# Reading a minibinder interface on a TIM barrel protein

The target is a xylose isomerase-like TIM barrel domain-containing protein from Actinomycetes. Its binding site consists largely of loops, with aromatic side chains in one area and a cluster of charged helical residues in another.

Target sequence: MQISVQLYSVREAFSADPAGVLRRLAEIGFTAVEPFALMDHATTLAPLLAAHGLGAPSAHASLLTAEDPARVLATAAGLGVHTVVEPYHDRERWAREDDIRVTADRLNALAPLAAENGVRLGYHNHDAEARPIHEGRCGLEVLVDHLDPRIELELDTFWCAVGGTDPAALLRALGQRVQLVHLKDGPLSGDVRDQVALGEGEMDVPAILAAVDWLETGVIEFDDHDGDLFAALARSLTQLTQYLQEETA

The starting minibinder has 63 residues, forming two helices joined by a loop: NLEALRRELRQHQRELRAAREDIQYVKRHPGAYGTMSLAEFQRYEQVLIRKIARVKRQIAAAQ

The two are predicted to dock like this:
């Protein structure tokens, strides 16, 4: 499993000093990053990724809201992004199957365009998609029933748990439809400032990792943190590396 | 058909209202929509304005 970091975690520092942030992440030991709001940042990132020996295997960019999704996909391909991940979240549309089917249809229309540009398409959940809605199933499971098989999931395991669904159980149910995970830790309170490094909170990260043996990339993220974010990312990288070594032992 | 166009118009109008509310909310609460940016929401608003204008023209032409 490749380890990446979502740049949103350090969004304020990144806005102030993109080159300095990428250098610090590389010095911590990251070899891959996940950009966010790709079209806002692509021009800045293009020279800096190569300069710091960083890959971008995945990136967040909204195709559902874009006027020209092909341009977004081509921009991603030009940065070496393998998977463009849709992060758009309308929390009011995850309670009814009819609304979920409309969302699936919109994503499905993008699958051929992603393929034409040589990139994969993914979808990233928040808590609303993970809320149980019918017969113990969540909206994300209903989405997958209607989703083109070329479209992958990036499962945010923390928001899955906040939504009320066990992330390890959901990973086993979805199987290889999930090729990316976001790994976050903290109390399941929903207050993002309470998020902590992996292993310091309530998430059973070992159980999550044991549920996925096919996974290409694990993405470390903080939505926020009350403390030094770079120190917390370093601790998360160390802990995740240890968990992965213990799995192979 | 004209009924389908009217449904599409109502859908885009709902989406535009929601996008405008989201824009105002993000301005007050940066990061409220995770990795979605204010600029992405503003671009979406403009897409919806253009879609509405197109569907209105199609409705007018079909009458």
């Amino acid at each position: 499993m490749q380890i990446s970091v979502q740049l949103y975690s350090v969004r304020e520092a990144f806005s102030a000093d993109p080159a300095g942030v990428l250098r610090r992440l590389a010095e911590i030991g990251f070899t891959a990053v996940e950009p966010f709001a790709l079209m806002d940042h692509a021009t800045t990132l293009a020279p800096l990724l190569a300069a710091h020996g960083l890959g971008a295997p995945s990136a967040h960019a909204s195709l559902l809201t874009a006027e020209d999704p092909a341009r977004v996909l081509a921009t991603a391909a030009g940065l070496g992004v393998h998977t463009v991940v849709e992060p758009y979240h309308d929390r009011e549309r995850w309670a009814r199957e009819d609304d979920i089917r409309v969302t699936a249809d919109r994503l499905n229309a993008l699958a051929p365009l992603a393929a034409e540009n040589g990139v994969r398409l993914g979808y990233h959940n928040h808590d609303a998609e993970a809320r149980p809605i019918h017969e113990g199933r969540c909206g994300l499971e209903v989405l997958v029933d209607h989703l083109d098989p070329r479209i992958e999931l990036e499962l945010d395991t923390f928001w899955c748990a906040v939504g009320g669904t066990d992330p390890a159980a959901l990973l086993r149910a979805l199987g290889q439809r999930v090729q990316l995970v976001h790994l976050k830790d903290g109390p399941l309170s929903g207050d993002v400032r309470d998020q902590v490094a992996l292993g310091e909170g309530e998430m059973d990260v070992p159980a999550i990792l044991a549920a996925v043996d096919w996974l290409e990339t694990g993405v470390i993220e903080f939505d926020d943190h009350d403390g030094d974010l770079f120190a917390a990312l370093a601790r998360s990288l160390t802990q995740l590396t240890q968990y992965l070594q213990e799995e192979t032992a | 058909n004209l009924e389908a166009l009217r449904r599409e118009l109502r859908q885009h109008q709902r989406e535009l209202r929601a996008a405008r509310e989201d824009i105002q909310y993000v301005k007050r609460h940066p990061g409220a929509y995770g990795t979605m940016s204010l600029a992405e929401f503003q671009r979406y608003e403009q897409v919806l304005i253009r879609k509405i204008a197109r569907v209105k023209r199609q409705i007018a032409a079909a009458q």

Every structure here is a prediction, and every effect on binding is a computed judgment of the interface, not a measurement. Each design is made from, and compared with, the best so far, called the baseline. Mutations are always in the binder.

## The connecting loop and its flanking helices

The first design is T35S/E40H. Loop residue T35 sits against the target's Y8, F36 and H60 and hydrogen-bonds to that histidine, while E40 on helix 2 touches target A37 and bonds to the backbone of target S62. The pair ranks lower, and the binder cannot be placed reliably. Losing threonine's methyl may loosen the packing, though either mutation could be responsible.

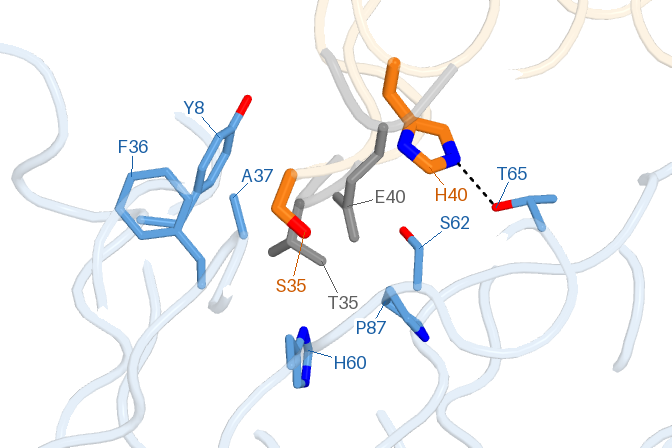
T35S/E40H near target Y8, F36, A37, H60 and S62, with old side chains gray, new ones orange and target residues blue. Only one of the repeated predictions is pictured each time, with dashes for its possible hydrogen bonds; the text counts only contacts that most of the models share.

T35V/Y44L removes the threonine's hydroxyl and replaces a helix 2 tyrosine resting on target T65. It scores far below the baseline, with no dependable binding geometry. Valine keeps threonine's shape but cannot hydrogen-bond to target H60, which plausibly contributes.

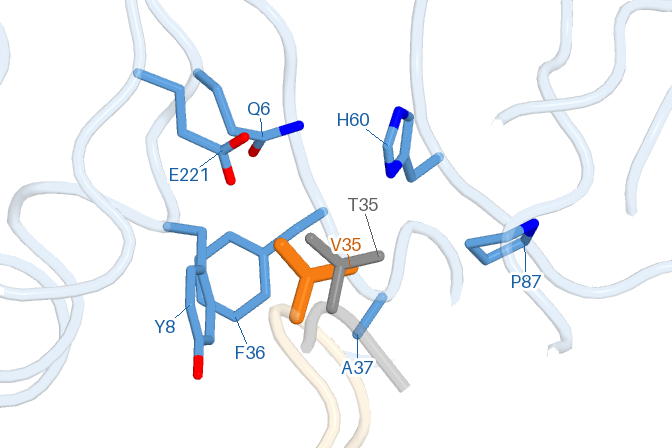
T35V, laid onto the earlier pose, with target Y8, F36 and H60.

In G31M/E40H, the histidine returns alongside a change to G31, whose backbone bonds to target Y8. Binding is predicted to weaken sharply. The docking is uncertain, but the loop may need a backbone shape that glycine adopts more easily than methionine.

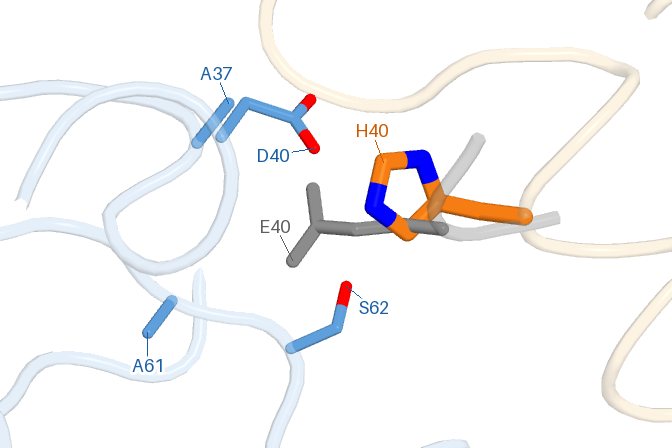
E40H beside target A37, D40 and S62.

Q11Y/E40F puts aromatic rings at helix 1's Q11, which only grazes target R93, and at E40, next to target A37. This comes out far behind. No trustworthy placement emerges, so crowding by the ring at position 40 is only a guess.

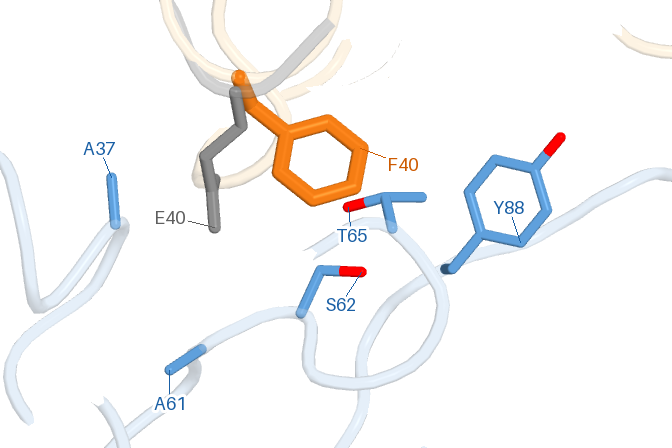
E40F, overlaid on the earlier pose, near target A37, S62 and T65.

Next is S37V/F41A. The serine hydrogen-bonds to target D40, and the phenylalanine leans on target Y88. The design ranks lower, and its position on the target is unresolved. Losing either the hydroxyl or the aromatic packing could account for that.

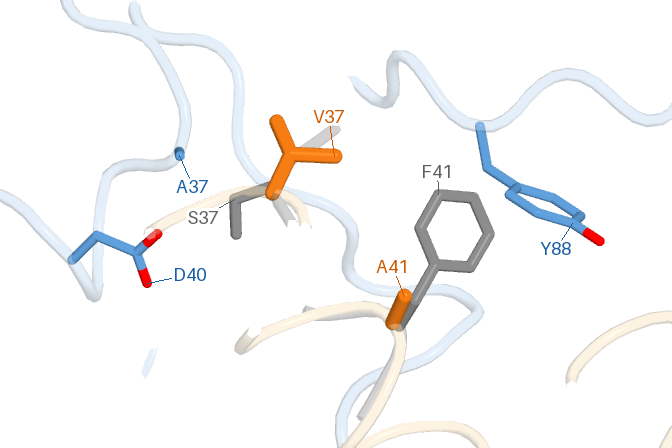
S37V/F41A, laid onto the earlier pose, with target A37, D40 and Y88.

T35A/V47R changes the threonine beside target H60 and a helix 2 valine touching target E67. The pair is predicted to destabilize the complex greatly and leaves no reliable arrangement. Alanine lacks both the hydroxyl and the branching of threonine, a likely cost, although the arginine's share is unknown.

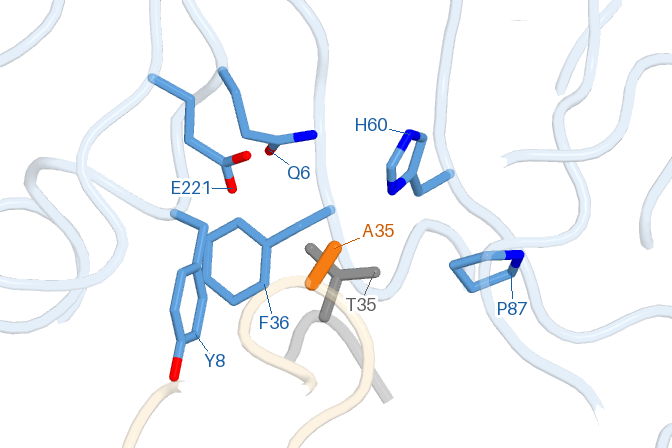
T35A among target Q6, Y8, F36 and H60.

## Helix 1 and the surface around target Y88

E15D/Y33L shortens a helix 1 glutamate that has no steady partner and replaces a loop tyrosine that brushes target H89. It ranks far higher and becomes the baseline. D15 forms salt bridges with target R93 and R106, and L33 settles against target Y88. The binder's R14 now lies along target R93 and pairs with target D99, its D22 bonds to target Y88, and its E40 loses the backbone bond. Better charge pairing and loop packing may both contribute.

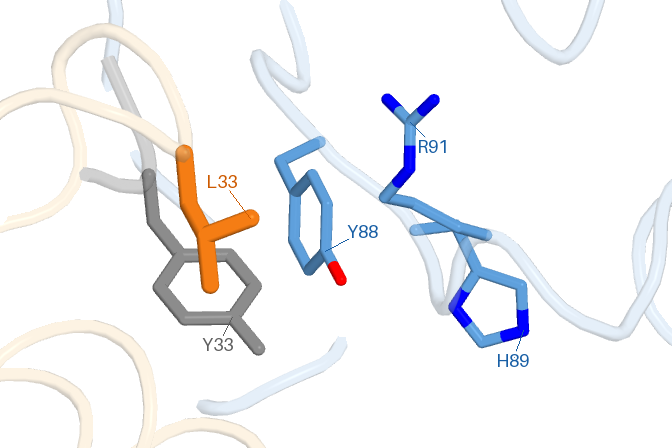
Y33L next to target Y88, H89 and R91.

G34L/F41M alters a glycine whose backbone bonds to target Y8, plus the phenylalanine on target Y88. The result scores far below the new baseline. L34 keeps the backbone bond and reaches target Y88, but the binder's L33, M36 and M41 are all off that ring, and M36 also leaves target P87. The added contact seems a poor trade for the packing lost.

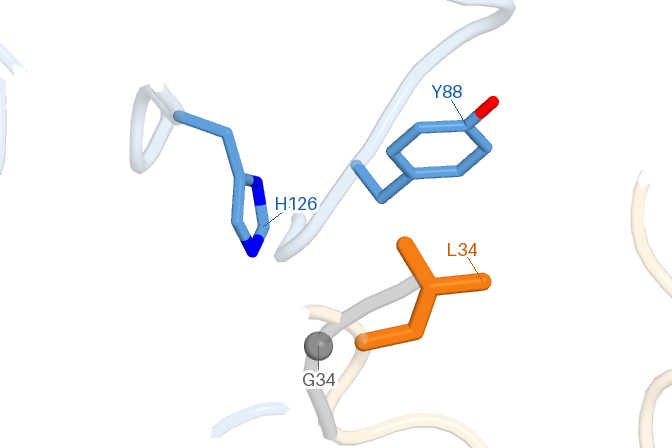
G34L with target Y88 and H126.

With Q11M/E40L, the outgoing glutamine skims target R93, V102 and R106, while the glutamate touches target A37 near the like-charged target D40. The ranking is about level, so the baseline stays. M11 only brushes target R106, L40 meets target T65, and the binder's D15 loses its bridge to target R93. Gains and losses may cancel.

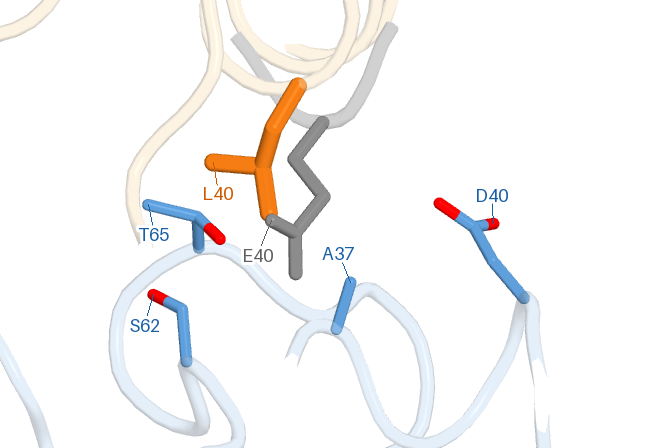
E40L near target A37, D40, S62 and T65.

Q11E/Y25E places acids at that lightly engaged glutamine and at a helix 1 tyrosine with no lasting contact. It is predicted to strengthen binding, and both mutations carry forward. E11 forms a salt bridge with target R93, E25 hardly reaches target R91, and the binder's R14 gains a bond to the backbone of target E92. The new bridge is a plausible reason, though neither mutation is tested alone.

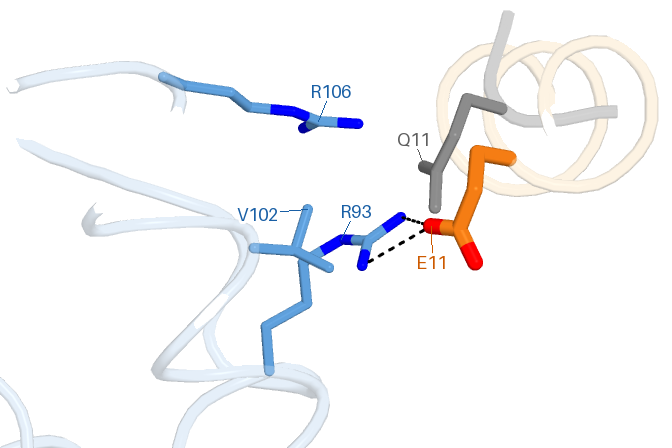
Q11E facing target R93, V102 and R106.

## The charged patch, the loop and helix 2

D15I/G34Y replaces the aspartate bridging target R93 and R106 and the glycine bonded to target Y8. It falls far behind in the prediction, without a credible docked structure. Isoleucine cannot form salt bridges, and tyrosine may disturb the loop as leucine appears to.

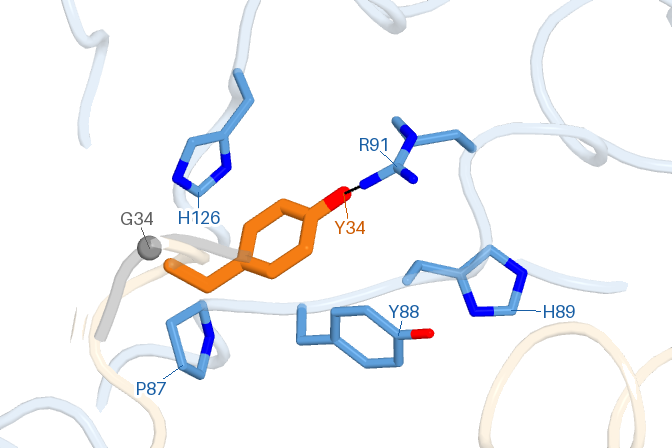
G34Y near target P87, Y88, H89 and H126.

R14Q/R50Y exchanges two arginines: R14 contacts target E92, R93 and D99, and R50 on helix 2 pairs with target E67. Predicted binding is much weaker, and the placement is uncertain. Neutral replacements give up a salt bridge on each helix, which probably explains the drop.

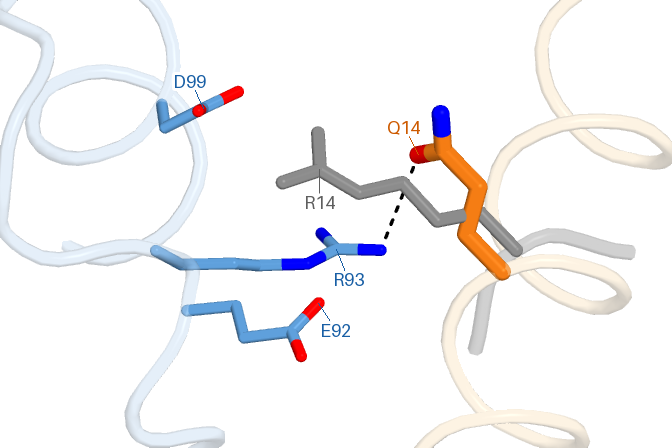
R14Q with target E92, R93 and D99.

M36W/E40F enlarges a loop methionine nestled against target S62, P87 and Y88. It also replaces E40, which in this baseline touches target A37 and again bonds to the backbone of target S62. The design ranks far lower and has no well-defined binding mode. Rigid rings may fit poorly where flexible chains sit comfortably.

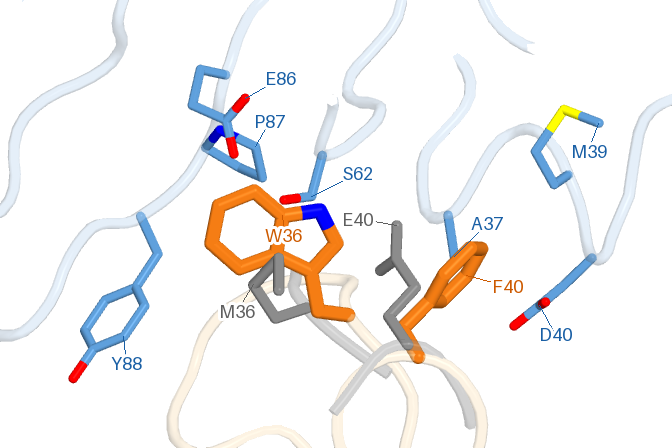
M36W/E40F, overlaid on the earlier pose, with target A37, S62, P87 and Y88.

A18K/E40M changes the same glutamate along with a helix 1 alanine that just reaches target D90. It scores about even and is not kept. K18 lies against target D90 and E92, M40 against target A37 and S62, and the binder's R14 loses its backbone bond. Together with the leucine variant, this suggests position 40 can do without a charge.

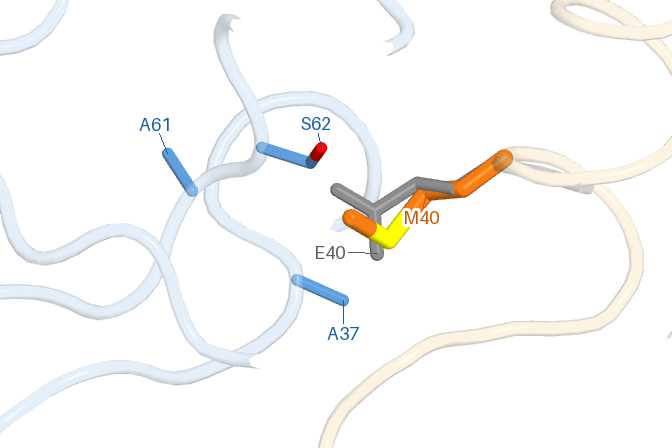
E40M beside target A37, A61 and S62.

E11K/R14I reverses the charge paired with target R93 and removes the arginine paired with target D99. It comes out far behind. Neither new residue holds a steady contact, and the binder's D15 loses its bridge to target R106. Lysine is probably repelled by the target's arginines, while isoleucine offers the acid no partner.

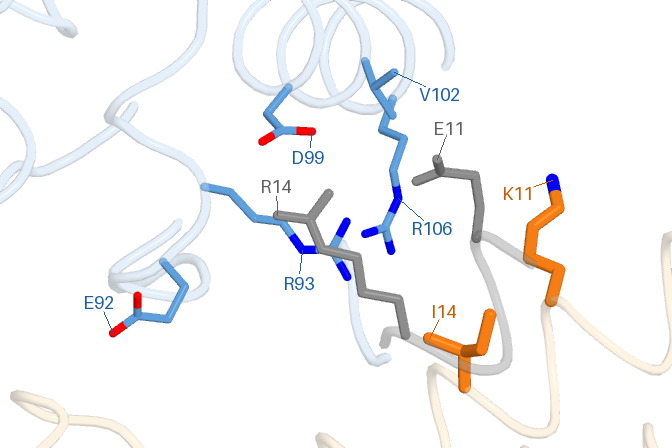
E11K/R14I opposite target E92, R93, D99 and R106.

In D22N/S37T, the helix 1 aspartate touches and hydrogen-bonds to target Y88, and the loop serine bonds to target D40. The pair is predicted to stabilize the complex and becomes the baseline. N22 bonds to target Y88 and D90, while T37 trades the serine's bond for contact with target F36. The binder's A18 closes onto target D90, and its R14 switches from a backbone bond to a salt bridge with target E92. An amide likely suits the acidic neighbor better, and threonine's methyl may add packing.

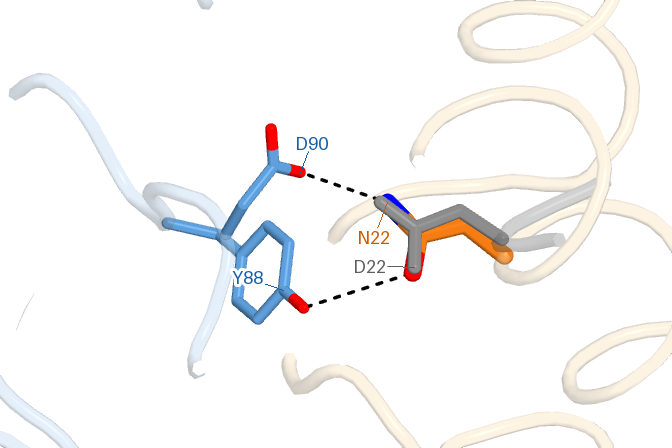
D22N with target Y88 and D90.

## The interface as a whole

The best design carries Q11E/E15D/D22N/Y25E/Y33L/S37T and ranks far above the start, with a confidently predicted interface.

Final sequence: NLEALRRELREHQRDLRAARENIQEVKRHPGALGTMTLAEFQRYEQVLIRKIARVKRQIAAAQ

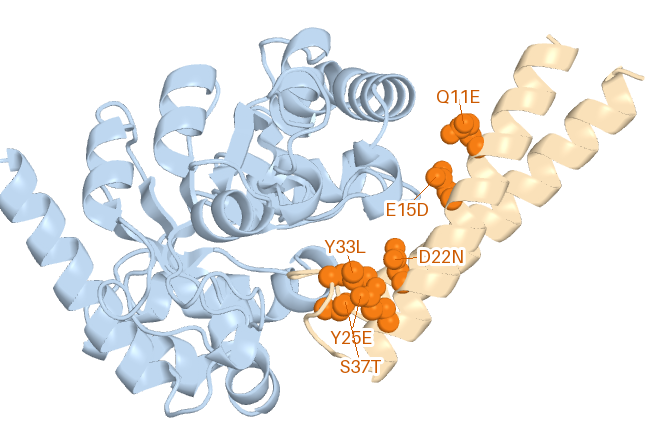
The final complex, with the target pale blue, the binder pale orange and side chains that differ from the start as orange spheres.

Because the mutations come in pairs, preferences at single positions are inferences. On helix 1, the predictions favor matched charges: acids at 11 and 15 facing target R93 and R106, and arginine at 14 reaching target E92 and D99. A neutral amide at 22 suits target Y88 and D90.

In the loop, they favor glycines at 31 and 34 beside target Y8, threonine at 35 for both packing and the bond to target H60, and threonine at 37 against target F36. The binder's hydrophobic L33, M36 and F41 gather around target Y88. Helix 2 adds arginines at 43 and 50 for target D40 and E67, with packing from Y44 and V47.

Position 40 appears to tolerate glutamate, leucine or methionine, whereas every design with a ring there ranks lower. The predictions also argue against bulky replacements for the loop glycines, substituting T35, stripping the packing from target Y88, and removing or reversing the paired charges on helix 1.